The target is a LolA family protein from Flavicella.

Target sequence: MKNIAIYTFSFCLLLMTINLNAQSKSEQLLNEVSAKMSSFENMYIKFNYVLENKEVDMIQEASGSVYTQGEKYHLEFMDNIFLYDGNNTYVILTEDEEINVIDGSSEEDMLNPSKLLFFYKEGFTYQWDALKTIEGNKIQYIKLTPIDSQSEASYFLLGVNNVTKIIHSIKEVGNNGTVTLFSIEEFEANQDISKNLFIFDESKYTEQNFTINK

Starting minibinder sequence: MEDLEEEAEELAERFEAVYEALTSRASGAFARIMDAFANRFYEAQGLPPYPPERRRPRRSSPGDLRFFLHFLFFIILYAQYPKYRREVRREER

Computed backbone of the complex, before any changes:
């Protein structure tokens, strides 16, 4: 009786450790991607954005760029600049010649691109998907299905360069027939970039007669 | 002419839907940015500002990808408003 109880306990412990250590291929790849993205001191991303809804014959496409260093970022999209210098967020509306300054005491960080590169870490179930060759690169796709049943997204398709572990693309498939594709066209890390990218040059804009709202 | 006016109307409907989705989940600095953009878009259409009472406090975590992707669309709509507004005004004359 004691020998049987010992074998049963040891088998249960073995089963428990096996279950606790098991990770899907998707989770393993996403951990590698997360570790890679976390390793960079700075990043430059040139991206393309496509939103399409064929039911209403709608397609919108635009390109942009972002520099990040730590919590700081400089995002340029459609000739507008969104700059976080570690203290304030500056919304530079070029065509309107207007700048809105937002106090950095806000806990809100929805625009920070460096945090968005980790969106896949929580809130999803993961499914291993296709492996495709795109422009000579092996892109592994992972299907992300939101756990929140009230999500307006049916799923996301995350494309990862299987060799470099750099994110290649993010596709959102919405419940309403809208498909959004965010594609990284250029990625560079740990470059010698000017710290002035993260500093708001107020005199430059004052000389150009911008209205600065603080 | 008819295609431009119809496209502008559909764009305005998409803008309002995206704006409502964003403002229902945004707070603080993000809401102020979106309000500034929306007010200029509505003003260009001859509409009053979007009522702030329809906004809800955000409950999602920071860095919500869905917010980011819809914010990029919001910026596209904002950037196009001078083009559509001028073209519509010219045709109505």
């Amino acid at each position: 009786m004691k020998n049987i109880a010992i074998y049963t306990f040891s088998f249960c412990l073995l089963l428990m450790t096996i279950n606790l250590n098991a990770q899907s291929k998707s989770e393993q790849l996403l951990n590698e991607v997360s570790a890679k993205m976390s390793s960079f001191e700075n990043m430059y991303i040139k991206f393309n954005y496509v939103l399409e809804n064929k039911e209403v014959d709608m397609i919108q496409e635009a390109s942009g760029s972002v520099y990040t260093q730590g919590e700081k970022y400089h995002l340029e999209f459609m000739d507008n600049i969104f700059l976080y210098d570690g203290n304030n967020t500056y919304v530079i509306l070029t065509e309107d010649e207007e700048i809105n300054v937002i106090d950095g005491s806000s806990e809100e960080d929805m625009l920070n691109p460096s945090k968005l590169l980790f969106f896949y870490k929580e809130g999803f179930t993961y499914q291993w998907d296709a492996l495709k060759t795109i422009e000579g690169n092996k892109i592994q796709y992972i299907k992300l299905t939101p756990i929140d049943s009230q999500s307006e997204a049916s799923y996301f398709l995350l494309g990862v360069n299987n060799v470099t572990k750099i994110i290649h693309s993010i596709k959102e498939v919405g419940n309403n027939g809208t498909v959004t594709l965010f594609s990284i066209e250029e990625f560079e890390a740990n470059q010698d970039i000017s710290k002035n990218l993260f500093i708001f040059d107020e005199s430059k804009y004052t000389e150009q007669n911008f209205t600065i709202n603080k | 002419m008819e295609d431009l006016e119809e496209e502008a109307e559909e764009l305005a409907e998409r803008f309002e839907a995206v704006y409502e989705a964003l403002t229902s989940r945004a707070s603080g600095a993000f809401a102020r940015i979106m309000d500034a953009f929306a007010n200029r878009f509505y003003e260009a259409q001859g509409l009053p500002p979007y009522p702030p009472e329809r906004r809800r406090p955000r409950r999602s975590s920071p860095g919500d990808l869905r917010f980011f992707l819809h914010f990029l669309f919001f910026i596209i709509l904002y950037a196009q408003y001078p083009k559509y507004r001028r073209e519509v005004r010219r045709e109505e004359r």

The structures and binding effects described here came from computer prediction, so they are informed guesses rather than measurements.

## Step 1: R32E/P62A

In the starting binder, Arg32 on helix 2 rested against the target's Ile102, and Pro62 on helix 3 only grazed the target's Asp109. Replacing both was predicted to be helpful, and this design became the current lead.

The binder shifted, setting Ala62 against the target's Phe124, Pro146 and Phe156, while Glu32 found no consistent partner. A small methyl group may suit that nonpolar patch, and alanine is kinder to a helix than proline, but the two replacements were not tested separately.

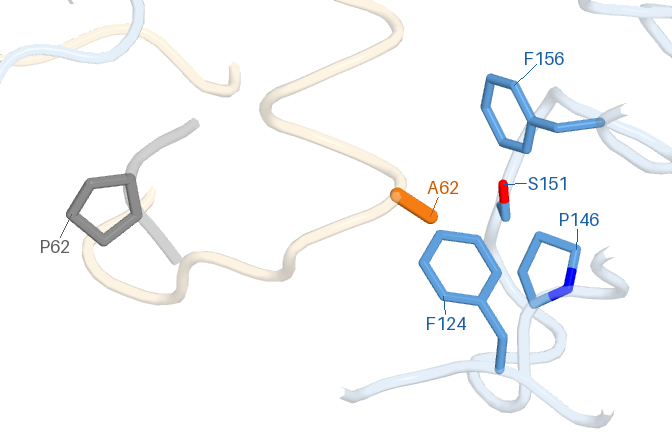
P62A near target Phe124, Pro146 and Phe156, with the old binder overlaid on the new pose, the old side chain gray, the new one orange and target residues blue. Only one of the repeated predictions is pictured each time, with dashes for its possible hydrogen bonds; the text goes by what most predictions agree on, which may be fewer bonds.

## Step 2: A62R/Y78H

On helix 3, Ala62 occupied that nonpolar patch, while Tyr78 touched the target's Leu93 and hydrogen-bonded to its Asp96. Predicted affinity was lower with these replacements, so neither was kept.

The binder moved again, and Arg62 left the patch, merely brushing the target's Asp109. His78 preserved the hydrogen bond but lost the leucine contact. A long, charged side chain probably fitted poorly where alanine had sat, though the smaller ring at 78 may also have mattered.

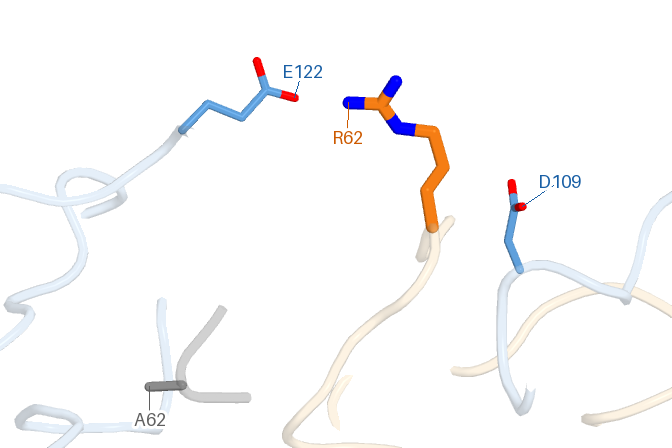
A62R near target Asp109 and Glu122, with the old binder overlaid on the new pose.

## Step 3: I33V/S61A

The binder's Ile33, on helix 2, had no consistent partner at this stage, and its Ser61, on helix 3, lay against the target's Phe119 and Phe124. Predicted binding was unchanged, and the current lead stayed.

Val33 met the target's Val91 and Ile102, and Ala61 retained the serine's aromatic neighbors. Both replacements were conservative, which plausibly explains the tolerance.

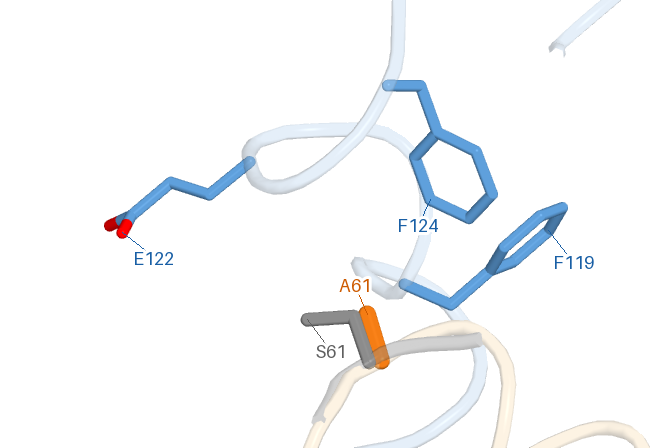
S61A beside target Phe119, Glu122 and Phe124.

## Step 4: S27G/P82M

Ser27, in the binder's loop before helix 2, made no lasting target contact, and Pro82 on helix 3 only skimmed the target's Glu95. Predicted affinity was much higher, making this the current lead.

Gly27 and Met82 scarcely reached the target, near its Glu108 and Asp96 respectively, so their own contacts did not explain the gain. The binder did resettle, with its Ile33, Ala36 and Phe37 gaining contacts to the target's Phe82, Asn100 and Asn80 respectively. A more flexible loop, or the removal of a helical proline, may have let helix 2 seat better.

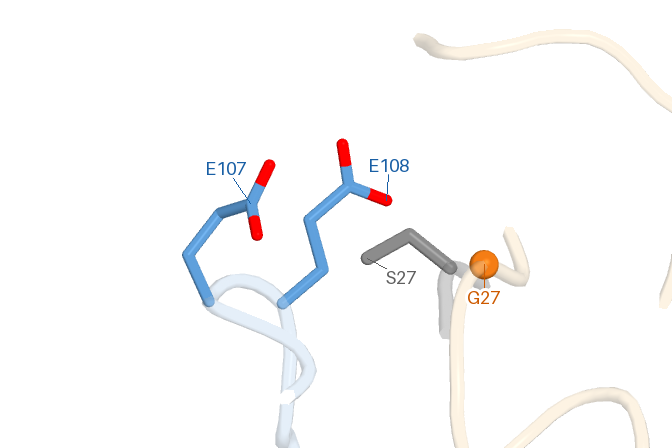
S27G near target Glu107 and Glu108.

## Step 5: L65I/R86L

On helix 3, Leu65 sat against the target's Phe119 and Phe156, and Arg86 formed salt bridges with its Glu95 and Asp96. The pair was predicted to be harmful and was dropped.

Ile65 kept its aromatic partners and added the target's Ile170. Leu86 lost the salt bridges, and the binder's Tyr78 came away from the target's Leu93. Isoleucine's branching near the backbone may have fitted awkwardly, or a greasy leucine may have been unwelcome beside acidic groups; the causes could not be separated.

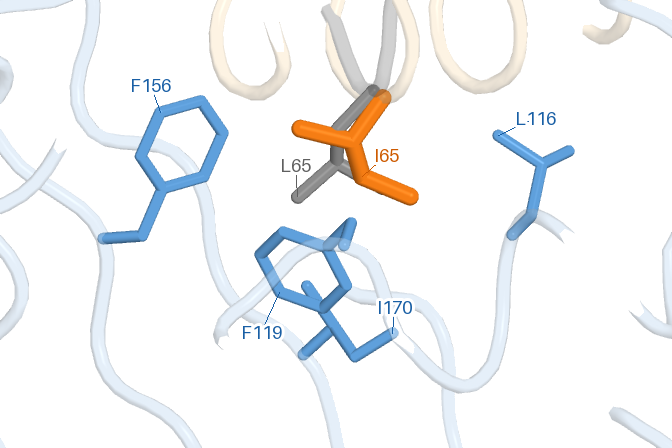
L65I among target Leu116, Phe119, Phe156 and Ile170.

## Step 6: F37W/L72V

Phe37 on helix 2 nestled among the target's Asn80, Phe82, Val91 and Leu93, while Leu72 on helix 3 met its Tyr49, Phe77 and Phe182. Predicted binding was sharply reduced, and the current lead was retained.

The binder could no longer be placed reliably, leaving no new contacts to interpret. Both sites may need a close fit, which tryptophan could overfill and valine underfill, but either replacement alone might have been responsible.

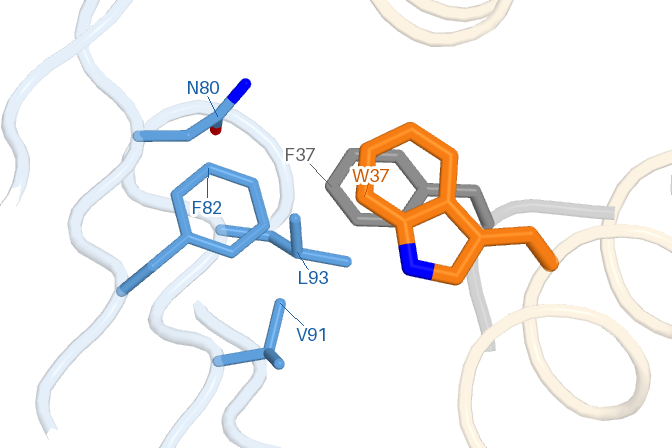
F37W with target Asn80, Phe82, Val91 and Leu93.

## Step 7: R14L/L65V

Arg14 on helix 1 touched the target's Met58, and Leu65 on helix 3 still faced its Phe119 and Phe156. These replacements were predicted to be harmless but were not carried forward.

Leu14 made only glancing contact with the methionine. Val65 kept both aromatic partners and also reached the target's Leu116. A smaller hydrophobic residue apparently sufficed there, so branching alone was unlikely to explain step 5.

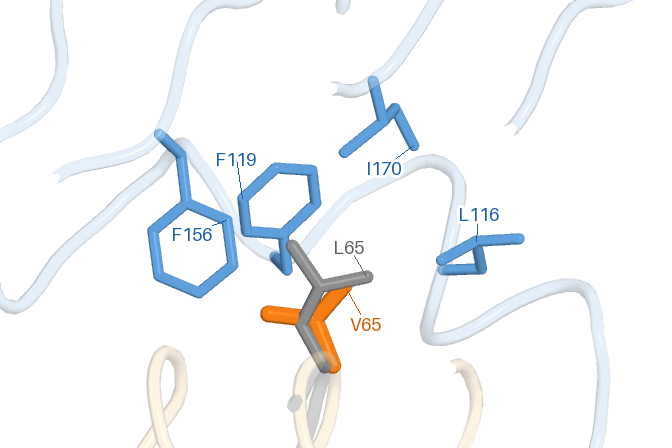
L65V among target Leu116, Phe119, Phe156 and Ile170.

## Step 8: I33L/R66I

Ile33 on helix 2 now contacted the target's Phe82, Val91 and Ile102, and Arg66 on helix 3 made salt bridges with its Glu152 and Glu172. With both replaced, predicted affinity was lower, and the design was set aside.

Leu33 lost the target's Phe82. Ile66 lay against the target's Ala153 and Phe156 instead of the glutamates, and the binder's Ser61 lost its hydrogen bonds to the target backbone. Removing a polar partner from the acidic pair may have been costly, as may the altered shape at 33.

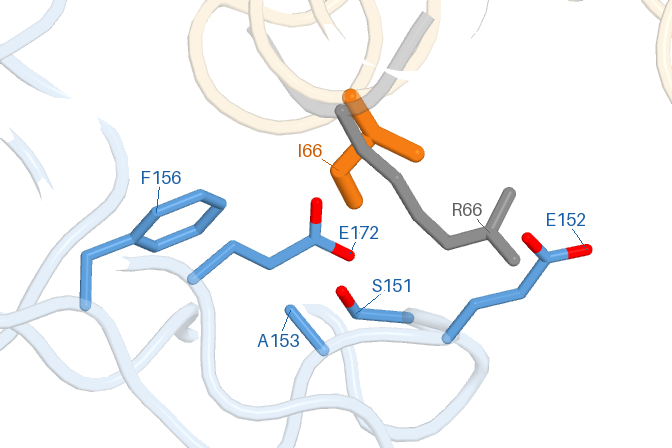
R66I near target Glu152, Ala153, Phe156 and Glu172.

## Step 9: F37L/L72R

The binder's Phe37 lay in the patch around the target's Phe82, Val91 and Leu93, and its Leu72 among the target's Tyr49, Phe77 and Phe182. The change was predicted to be very harmful and was discarded.

As in step 6, no trustworthy bound arrangement emerged. Burying arginine's charge in an aromatic pocket would probably be expensive, and leucine could not cover as much surface as phenylalanine. Because the positions again changed together, their separate importance remained unknown.

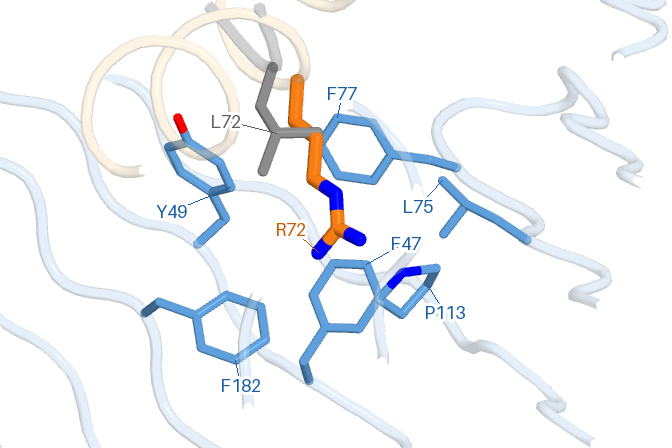
L72R with target Phe47, Tyr49, Phe77 and Phe182.

## Step 10: F30W/R66H

Phe30 on helix 2 touched the target's Leu111, while Arg66 on helix 3 paired with its Glu152 and Glu172. Predicted binding was improved, and this became the current lead.

Trp30 kept the leucine contact, leaned on the target's Glu108 and hydrogen-bonded to that residue's backbone, something phenylalanine's side chain cannot do. His66 stayed against both glutamates and hydrogen-bonded to Glu172, suggesting that this site could do without a salt bridge when offered a polar partner. Either replacement, or both, could have supplied the gain.

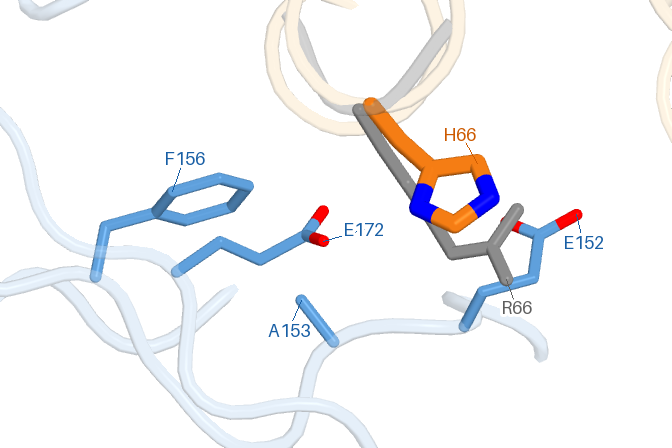
R66H beside target Glu152, Phe156 and Glu172.

## Step 11: I33V/A79S

Ile33 on helix 2 sat against the target's Phe82, Val91 and Ile102, and Ala79 on helix 3 against its Met78. Predicted affinity stayed about level, so the current lead stood.

Val33 and Ser79 kept all those partners. Valine shares isoleucine's branching near the backbone, which probably preserved the fit, and serine is little larger than alanine.

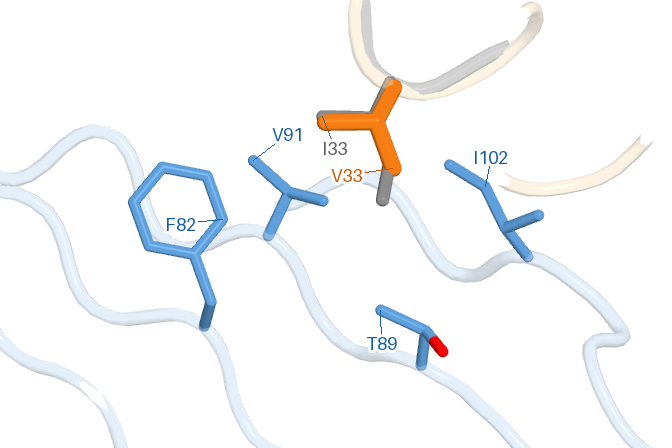
I33V among target Phe82, Val91 and Ile102.

## Step 12: R14H/S61A

The binder's Arg14 rested on the target's Met58. Its Ser61 touched the target's Phe124 and hydrogen-bonded to the backbone of the target's Phe119 and Glu122. Replacing them was predicted to be harmless, and the current lead remained.

His14 retained the methionine contact. Ala61 gave up the hydrogen bonds but lay against both phenylalanines, suggesting that those bonds were dispensable for a small residue that fitted well.

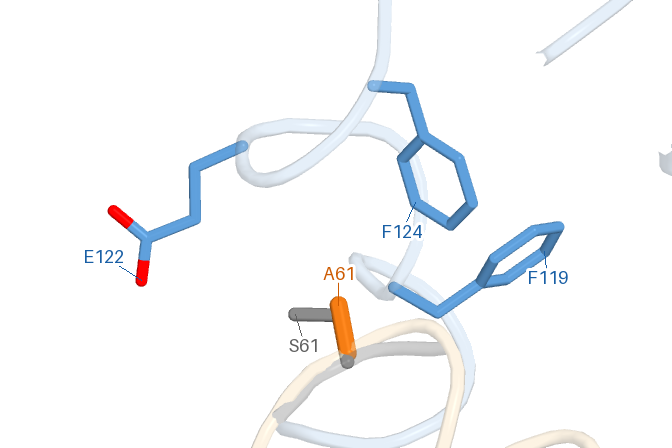
S61A beside target Phe119, Glu122 and Phe124.

## Step 13: A62V/L69I

On helix 3, Ala62 touched the target's Phe124 and Pro146. Leu69 contacted the target's Glu172, Thr180 and Phe182, with a backbone hydrogen bond to its Tyr49. Predicted binding was reduced, and neither replacement was adopted.

Val62 held no consistent contact. Ile69 kept the hydrogen bond but exchanged its Phe182 contact for one with Tyr49, and the binder's Arg40 lost its salt bridge to the target's Asp96. As with arginine earlier, position 62 may have lacked room, although the reshaping at 69 could also have contributed.

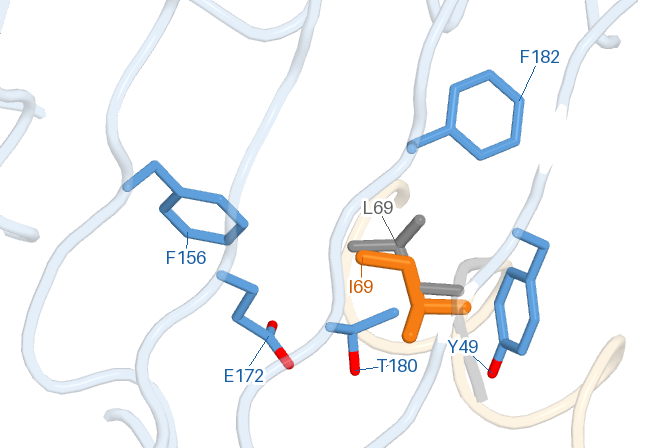
L69I near target Tyr49, Glu172, Thr180 and Phe182.

## Step 14: E32Q/I75V

Glu32 on helix 2 had by now settled against the target's Ile102, and Ile75 on helix 3 touched its Phe77, Met78 and Phe82. Predicted affinity hardly moved, leaving the current lead in place.

Gln32 kept its contact, so a negative charge there seemed unnecessary. Val75 lost the target's Phe82 but held the other partners, which was apparently enough.

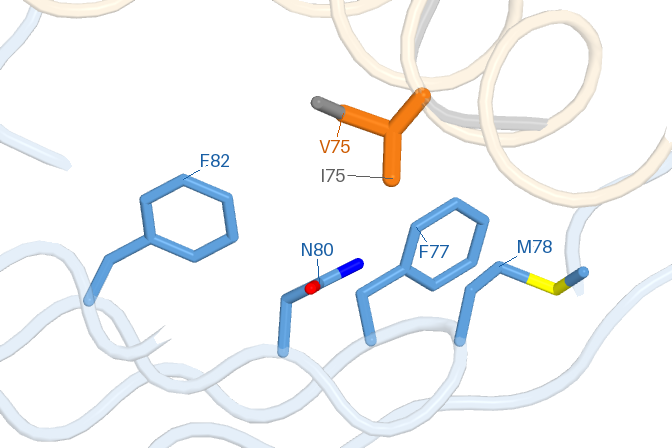
I75V beside target Phe77, Met78 and Phe82.

## Step 15: A29L/R86Q

Ala29 on helix 2 only brushed the target around Ile102 and Gly104, while Arg86 on helix 3 formed salt bridges with its Glu95 and Asp96. The replacements were predicted to be harmless and were not kept.

Leu29 reached the target's Thr89, Ile102 and Gly104, whereas Gln86 had no lasting partner. The salt bridges may have mattered little, or the new leucine contacts may have offset their loss. Either way, their absence alone was an uncertain explanation for step 5.

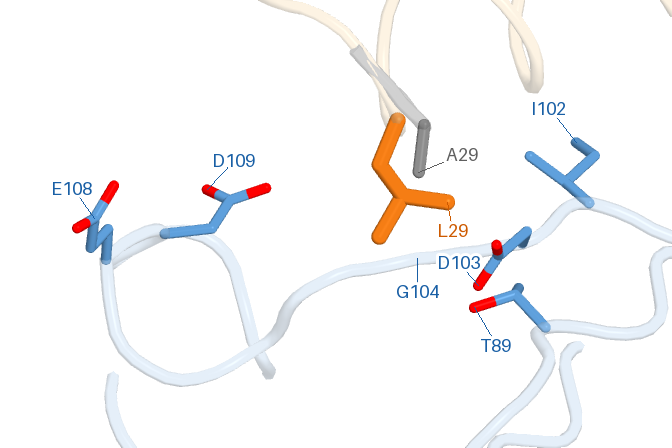
A29L near target Thr89, Ile102 and Gly104.

## Step 16: R14Y/A29M

The binder's Arg14 touched the target's Met58, and its Ala29 lay just within reach of the target's Ile102. Predicted binding was unchanged, as was the current lead.

Tyr14 stayed on the methionine, and Met29 made firmer contact with the isoleucine. Both positions probably lay at the forgiving edge of the interface, where extra bulk earned little.

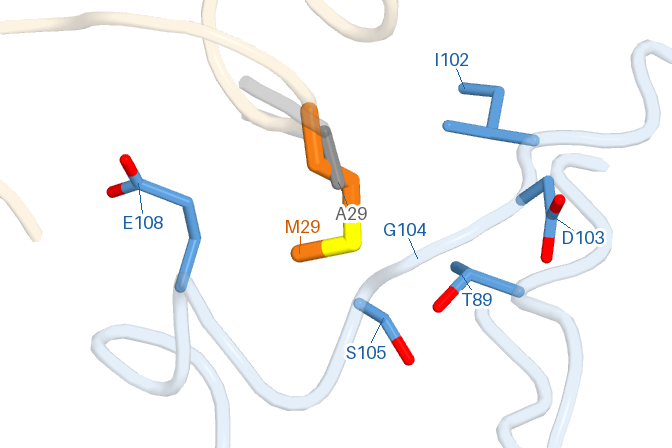
A29M near target Thr89, Ile102 and Gly104.

## Step 17: I33K/L65M

Ile33 on helix 2 covered the target's Phe82, Val91 and Ile102, and Leu65 on helix 3 met its Phe119 and Phe156. Predicted affinity was far lower, and the design was dropped.

Lys33 lost steady contact with the hydrophobic patch, while Met65 kept its partners and added the target's Leu116 and Ile170. The charged lysine was the likelier culprit, though methionine was not tested alone.

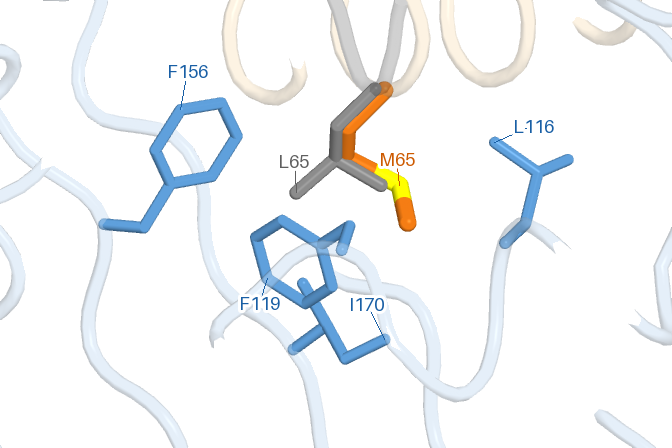
L65M among target Leu116, Phe119, Phe156 and Ile170.

## The final design

The best design came from step 10 and carried S27G/F30W/R32E/P62A/R66H/P82M. Its predicted binding was greatly improved over the start, and its interface was modelled with confidence.

Final sequence: MEDLEEEAEELAERFEAVYEALTSRAGGAWAEIMDAFANRFYEAQGLPPYPPERRRPRRSSAGDLHFFLHFLFFIILYAQYMKYRREVRREER

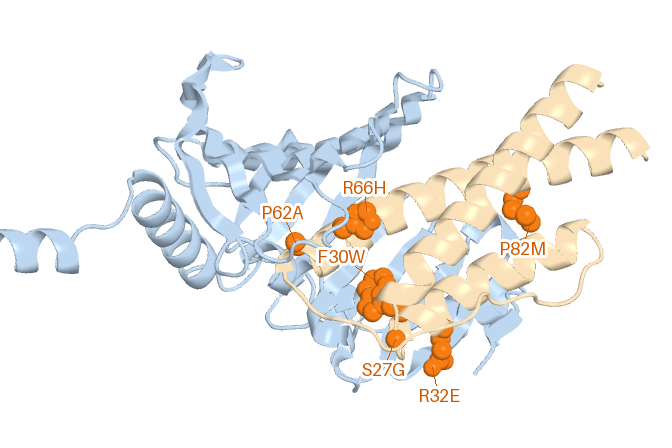
The whole final complex, with the target pale blue, the binder pale orange and side chains that differ from the start as orange spheres.

## What the predictions favored

The predictions favored a closely fitted hydrophobic core. On binder helix 2, that meant Phe37 and isoleucine or valine at 33, against the target's Phe82 and Val91. On helix 3, it meant leucine or valine at 65 and leucines at 69 and 72, facing a largely aromatic target surface. The binder's Phe68, Phe71, Phe73 and Ile76 extended this core but were never varied.

Around the core, the favored binder had a small alanine at 62, a tryptophan at 30 able to hydrogen-bond to the target backbone, and a polar residue at 66 facing the target's glutamates. Its Arg40 and Tyr78 supplied partners for the target's Asp96. Gly27 and Met82 together brought the largest predicted gain despite little direct contact, while binder positions 14, 29, 32, 61, 75 and 79 tolerated the replacements described without predicted benefit or harm when the other interface residues held.

Because every replacement was tested in a pair, the cautions remained inferences. The predictions argued against putting charge at binder positions 33 or 72, enlarging 62, placing hydrophobic residues opposite the target's acidic patches, and reshaping Phe37 and Leu72 together.